A nanobody against a bacterial monooxygenase family protein

The target is a bacterial protein of the antibiotic biosynthesis monooxygenase family, or possibly one domain of it. Its binding site combines a helical surface with neighbouring strands.

Target sequence: MIRIAYKWKVQKSNQEKFKTAWAKATSKIRASKNGARGSVLLHSHQDSTEFLTIARWDTIESWQQFWKSPLKKEMQPMHDIAERLSVDVFEEIEDFTI

Starting nanobody: QVQLVESGGGLVQPGGSLRLSCAASGSDFSMNNMGWYRQAPGKQRELVAHITSRGRTKYADSVKGRFTISRDNAKNTVYLQMNSLKPEDTAVYYCNENIFSPGSRLTPELRGFISWGQGTQVTVSS

Predicted structure:
């Protein structure tokens, strides 16, 4: 299992639209049965224009195939109103959350 | 599948100008970070300029003030305006497309997220 951390800059006037676009994109991508395991949306307490989305994927390969597929266009509405500042890839080792 | 095609290279005298173009196909251009790199004979490929999907730019120190990167998302094209050209600017210029931040260190597994064009030759000679 891997985690993909996307950092976003979202102007205040677009933040409700961004949350809606993220929810719609996440629902469609997860439903595709292509190794997507969903996403979490986080809003920074230190910079009100900064959001973090963390996607869970089965493998780097499954995530790469998504970016090579037409399905990546489901993320276009987020990119229309926000800037992706960084993409960081992590291997999931342990999860002790409840 | 992303395909990148560079054009606009050629022979120019010192002090001259060229405008390079890179047309992208098979990709959603507006989600991509784009960059120009160059490689002179016997040297490593180096970053010249990059532009994010929202238009933020970064330049190599050797080209600041002389080169300008821009993008036209409606045409799926990125440009490099090169002014005040010098003999040391002679190289093959490559366009790339990347989802990661410029300068990110990538493991081999992640390098497949980078697309490269075939290059266009720029020659600056008197």
């Amino acid at each position: 299992m891997i985690r993909i951390a996307y950092k976003w800059k979202v102007q205040k006037s677009n933040q409700e639209k961004f949350k809606t676009a993220w929810a719609k994109a996440t629902s469609k991508i997860r439903a595709s049965k292509n190794g997507a395991r969903g996403s979490v949306l986080l809003h920074s307490h230190q910079d009100s224009t900064e959001f973090l989305t963390i996607a869970r994927w089965d493998t780097i390969e499954s995530w790469q195939q998504f970016w090579k597929s037409p399905l990546k266009k489901e993320m276009q509405p987020m990119h229309d109103i926000a800037e992706r500042l960084s993409v960081d890839v992590f291997e999931e080792i342990e999860d002790f959350t409840i | 599948q992303v395909q990148l095609v560079e054009s606009g290279g050629g022979l120019v005298q010192p002090g001259g100008s060229l405008r390079l173009s890179c047309a992208a196909s098979g990709s959603d251009f507006s989600m991509n970070n784009m960059g120009w790199y160059r490689q002179a004979p016997g040297k490593q490929r180096e970053l010249v300029a990059h532009i994010t999907s929202r238009g933020r730019t970064k330049y190599a120190d050797s080209v600041k003030g002389r080169f300008t990167i821009s993008r036209d998302n409606a045409k799926n094209t990125v440009y490099l305006q090169m002014n005040s050209l010098k003999p040391e600017d002679t190289a093959v210029y490559y366009c790339n497309e990347n989802i990661f931040s410029p300068g990110s260190r990538l493991t081999p597994e992640l390098r497949g997220f980078i697309s490269w064009g075939q290059g266009t030759q720029v020659t600056v000679s008197s």

Both chains are numbered sequentially, without an antibody numbering scheme. The helices contribute target residues such as W63, W67, K72 and Q76, and the strands contribute E83 through V87 and V89. All structures and changes in binding here are computed, and none has been checked by experiment.

Each trial makes substitutions in the binder and is compared with the working design, the best so far, which it replaces only if it ranks higher.

In trial 1, what does S30I/F113Y do? S30 in CDR1 hydrogen-bonds to target Q76, and F113 in CDR3 rests against target W63, Q64 and W67.

Result: The design ranks far lower, and the model cannot place it reliably. Isoleucine cannot make the serine's hydrogen bond, and tyrosine brings a hydroxyl to a largely nonpolar patch. Either could be responsible.

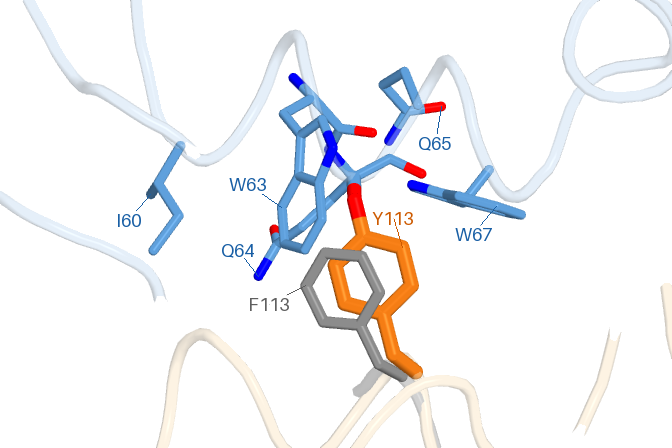
F113Y near target W63, Q64 and W67, with the old side chain gray, the new one orange and target residues blue. Dashes in these pictures mark polar contacts in a single prediction; the text counts only contacts that most of the models share.

Trial 2 asks about S101N in CDR3, where the serine only grazes target L85 and S86. What follows?

Result: Predicted affinity rises, and S101N enters the working design. N101 hydrogen-bonds to the backbone of L85, and binder I99 gains contact with target V87. The longer side chain probably reaches a strand that serine could not engage.

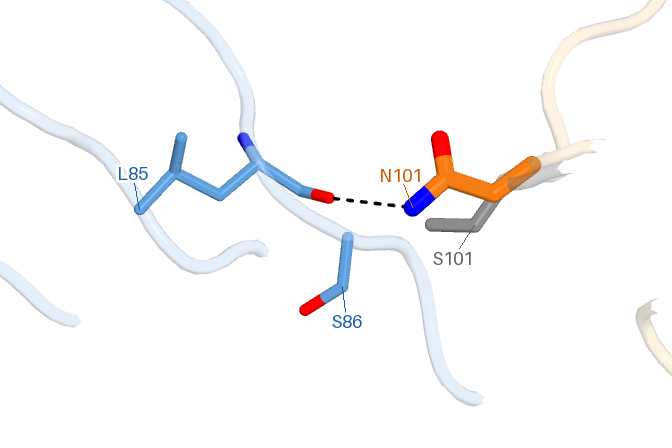
S101N beside target L85 and S86.

How does S53G/F100I fare in trial 3? S53 in CDR2 brushes target H79, while F100 in CDR3 lies against target W63, V87 and V89.

Result: The pair is predicted to destabilize the complex. G53 has no lasting contact, and I100 keeps only W63. Binder N32 also loses its hydrogen bond to target R84, and I99 loses V87. Isoleucine may be too small to span helix and strand, though the glycine could contribute.

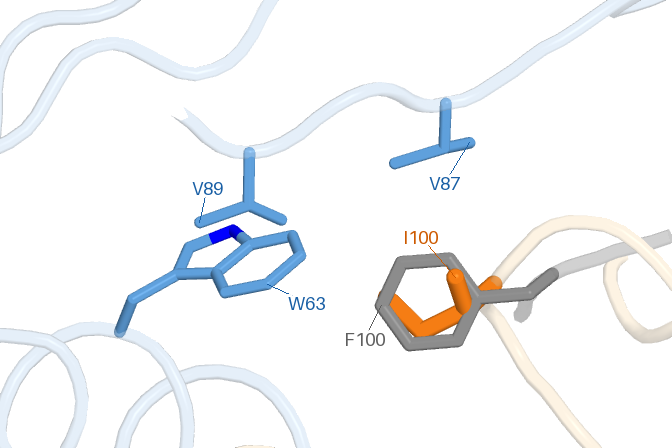
F100I with target W63, V87 and V89.

Trial 4 makes I99E. This CDR3 isoleucine nestles among target W63, W67, R84 and V87, with a backbone hydrogen bond to R84. What does glutamate do there?

Result: The design is far less likely to bind, by the model, and has no trustworthy pose. Burying a charge among greasy side chains probably costs more than the nearby arginine can repay.

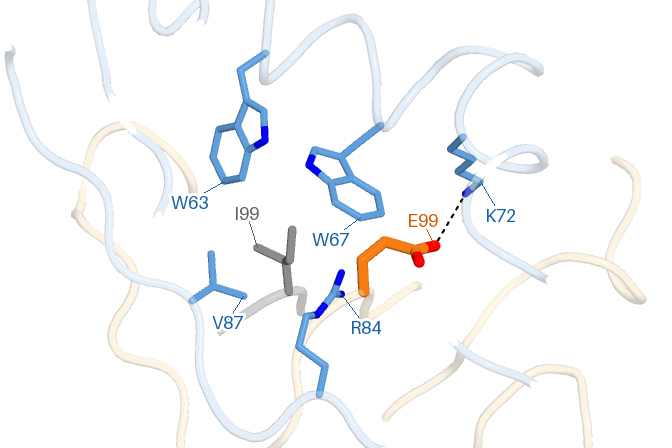
I99E among target W63, W67, R84 and V87.

What about N98S in trial 5, at a CDR3 residue with no persistent target contact?

Result: It is predicted to be helpful and is carried forward. S98 stays clear of the target too, while binder R54 loses contact with target A82 and I99 loses its backbone hydrogen bond to R84. The contacts do not explain the gain.

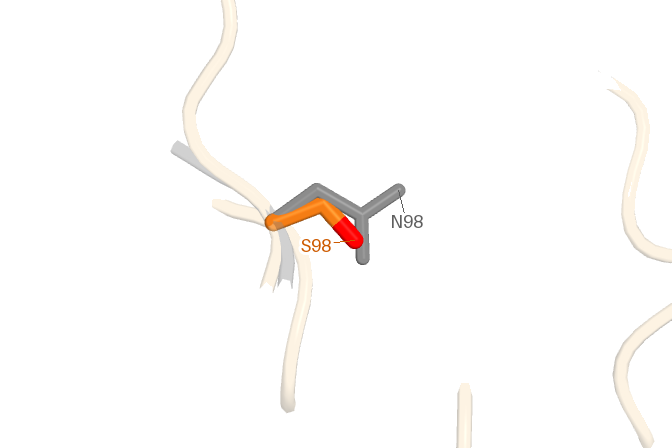
N98S, with no target residue close enough to draw.

Trial 6 combines N32F/R54S. N32 in CDR1 hydrogen-bonds to target R84. R54 in CDR2 bonds to the backbone of target H79 and D80 and leans on E83. How does the pair compare?

Result: It is predicted to stabilize the complex, and both substitutions are kept. F32 settles against target W67 and K72. S54 hydrogen-bonds to E83, while binder T52 loses its bond to that residue. The added aromatic contact is a plausible reason, but the two effects cannot be separated.

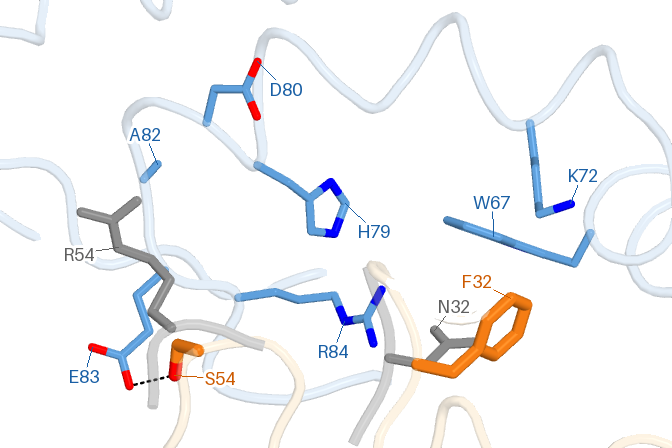
N32F/R54S with target W67, K72, H79, D80, E83 and R84.

What happens with F32N/N101T in trial 7? F32 touches target W67 and K72, and N101 bonds to the backbone of target L85.

Result: Predicted affinity falls sharply. T101 keeps the L85 bond, but N32 finds no stable partner. I99 regains its backbone bond to target R84 yet loses its packing against R84 and V87, and binder S27 loses a hydrogen bond to K72. This suggests that the ring matters, without clearing the threonine.

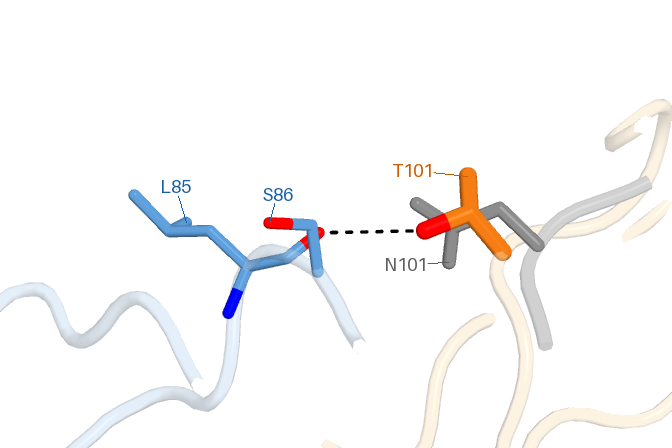
N101T beside target L85 and S86.

Trial 8 introduces D28N/F100W. D28 in CDR1 only skims target K72 and Q76, and F100 covers target W63, V87 and V89. Which way does the ranking move?

Result: The pair ranks higher and joins the working design. N28 lies against target K73 and hydrogen-bonds to Q76. W100 keeps the phenylalanine's partners, while binder M31 loses contact with W67. The new bond, the broader ring or both could account for the gain.

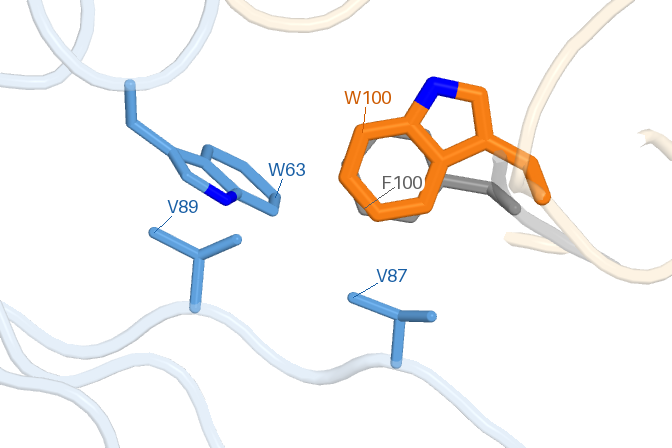
F100W against target W63, V87 and V89.

In trial 9, what does N28D do alone, at the residue that touches target K73 and bonds to Q76?

Result: The reversal is predicted to be harmful. D28 again makes only glancing contact with K72 and Q76, though M31 recovers W67. With W100 present, asparagine is therefore preferred, probably because its amide suits Q76, even with lysines nearby to attract aspartate. The tryptophan's own contribution remains unknown.

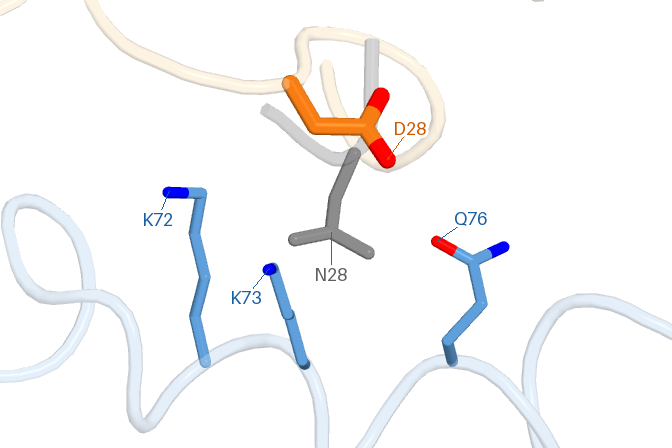
N28D near target K72, K73 and Q76.

Trial 10 tests F113S, where the ring sits on target W63, Q64 and W67. How does serine compare?

Result: It is predicted to destabilize the complex greatly. S113 merely brushes Q64. In the same loop, W100 loses target V87, L110 loses I60, and G112 loses its backbone hydrogen bond to Q64. New contacts from binder M31 and N33 do not compensate. The ring seems both to cover the tryptophans and to steady CDR3.

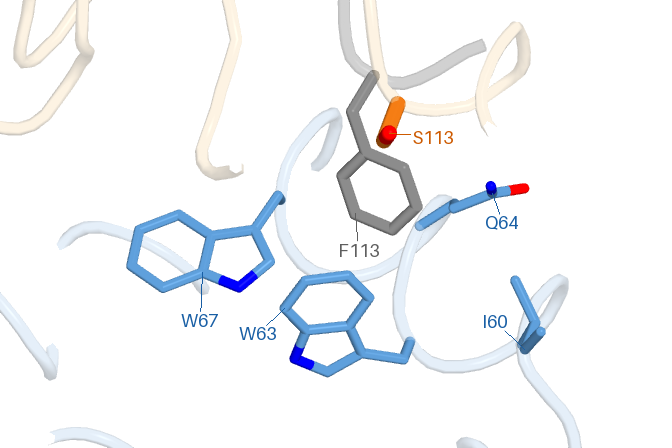
F113S with target I60, W63, Q64 and W67.

What is the effect of M31D in trial 11? This CDR1 methionine fits among target K72, M75, Q76 and H79, and its backbone bonds to R84.

Result: The design ranks far lower, with no dependable placement on the target. Aspartate is short and charged, so it probably cannot fill the space that suits a long, flexible, nonpolar chain.

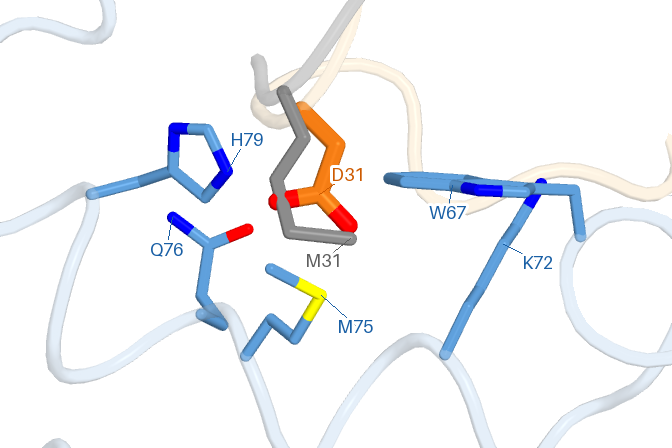
M31D among target K72, M75, Q76 and H79.

Trial 12 pairs N28S/F113I. N28 engages target K73 and Q76, and F113 meets target W63, Q64 and W67. What does the model make of it?

Result: Binding becomes less likely, by the model. S28 touches K72 but lacks the Q76 bond. I113 keeps the ring's partners, and the loop's backbone bonds rearrange: binder E109 and L110 gain bonds to Q64, while G112 switches to K68. The missing Q76 bond may explain the drop, so isoleucine cannot be judged separately.

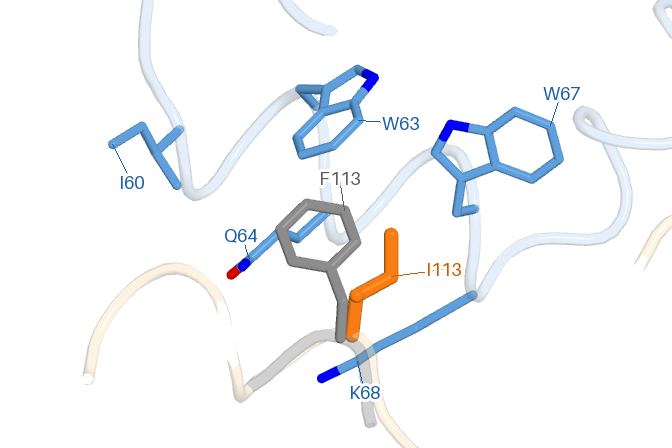
F113I with target W63, Q64, W67 and K68.

How does N28K/N33D fare in trial 13? N28 contacts target K73 and Q76, and N33, also in CDR1, is just within reach of target R84.

Result: Predicted affinity falls steeply. K28 holds no contact, D33 still only grazes R84, and S27 loses its bond to K72, though M31 gains W67. The target's lysines may repel K28, but D33 could share the blame.

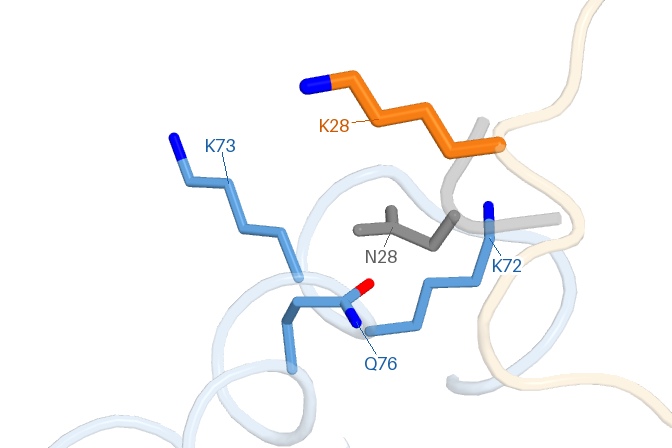
N28K near target K72, K73 and Q76.

Trial 14 makes L110F/G112N in CDR3. L110 lies against target I60 and V89, and the backbone of G112 bonds to target Q64. What comes of it?

Result: The design ranks lower. F110 keeps the leucine's partners, but N112 only skims Q64 and K68, and E109 loses contact with I60. I99 regains its backbone bond to R84. Glycine may permit a loop shape that asparagine disturbs, or the larger ring may crowd its neighbours.

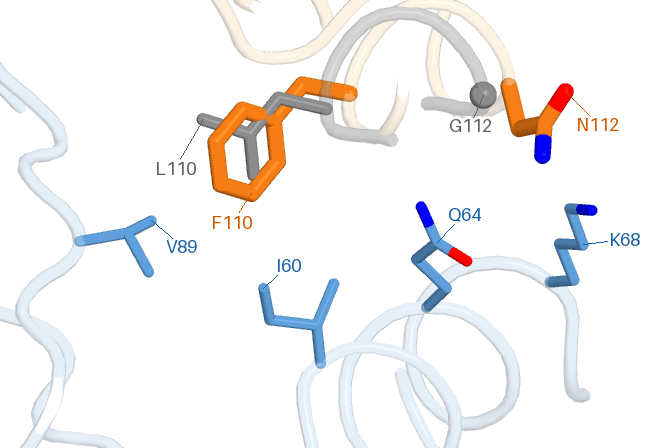
L110F/G112N with target I60, Q64, K68 and V89.

In trial 15, what does N28L do in place of the amide that meets target K73 and Q76?

Result: It is predicted to be harmful. L28 rests against K72 and K73, but the Q76 bond is gone, as is the bond from S27 to K72. Leucine is similar in size, so the loss probably reflects hydrogen bonding. Every replacement tried for N28 lacks the Q76 bond.

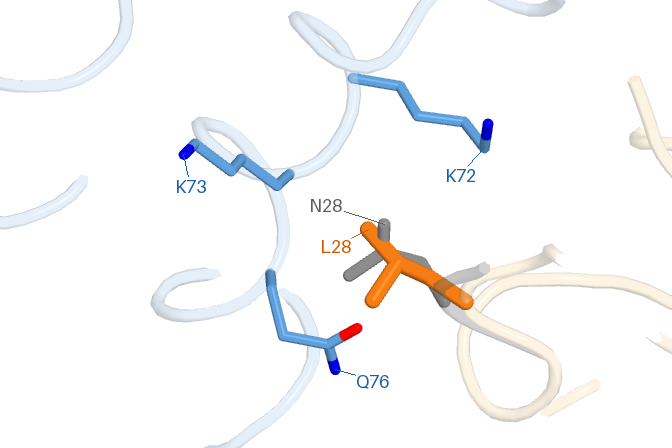
N28L near target K72, K73 and Q76.

Trial 16 brings S54D/R56I to CDR2. Both residues touch target E83, S54 with a hydrogen bond and R56 with a salt bridge. How does the complex respond?

Result: The pair is predicted to be strongly destabilizing. D54 puts a negative charge beside E83, and I56 scarcely reaches it. S27 also loses its bond to K72, while M31 gains W67. Trading attraction for repulsion at E83 is the likely cause, though each substitution's share is unknown.

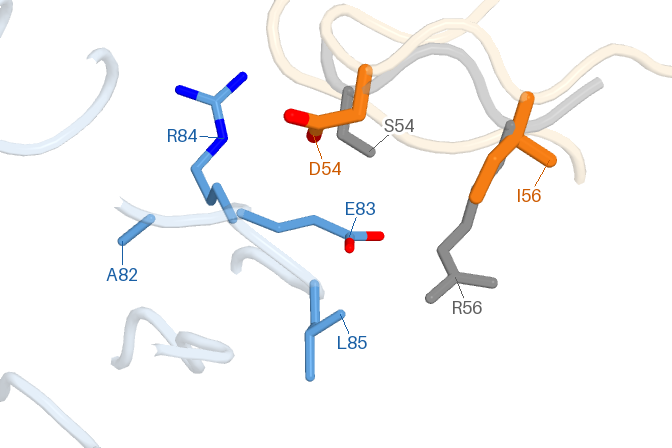
S54D/R56I around target E83.

The best design overall is the one from trial 8, carrying D28N/N32F/R54S/N98S/F100W/S101N. It ranks far higher than the start, and its interface is predicted with confidence.

Final nanobody: QVQLVESGGGLVQPGGSLRLSCAASGSNFSMFNMGWYRQAPGKQRELVAHITSSGRTKYADSVKGRFTISRDNAKNTVYLQMNSLKPEDTAVYYCNESIWNPGSRLTPELRGFISWGQGTQVTVSS

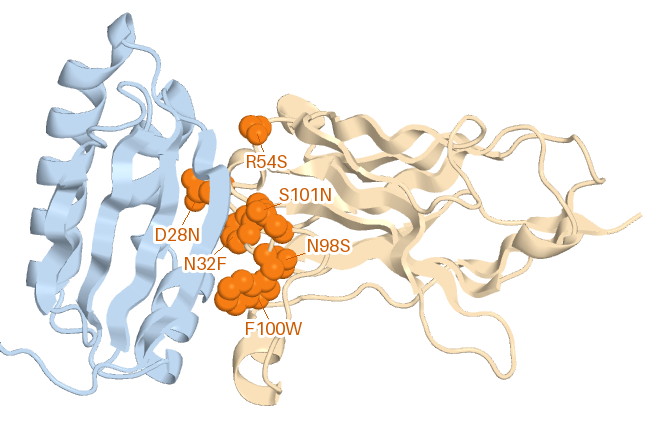
The whole final complex, with the target pale blue, the binder pale orange and side chains that differ from the start as orange spheres.

What does this target want from a binder? The predictions favor nonpolar cover for target W63, W67, V87 and V89, supplied by binder I99, a bulky side chain such as phenylalanine at 113, and aromatic rings at 32 and 100, though those two were changed only in pairs. They also favor M31 against the helix bearing target M75 and H79.

Around this core, the predictions favor specific polar partners: binder N28 and S30 for target Q76, N101 for the backbone of L85, and S54 and R56 for E83. Serine is preferred at 98 for reasons the contacts do not show, and L110 and G112 are best left in place on this evidence. The changes to avoid are acidic residues at 31 or 99, a small polar residue at 113, loss of the amide at 28 and, probably, a negative charge facing target E83.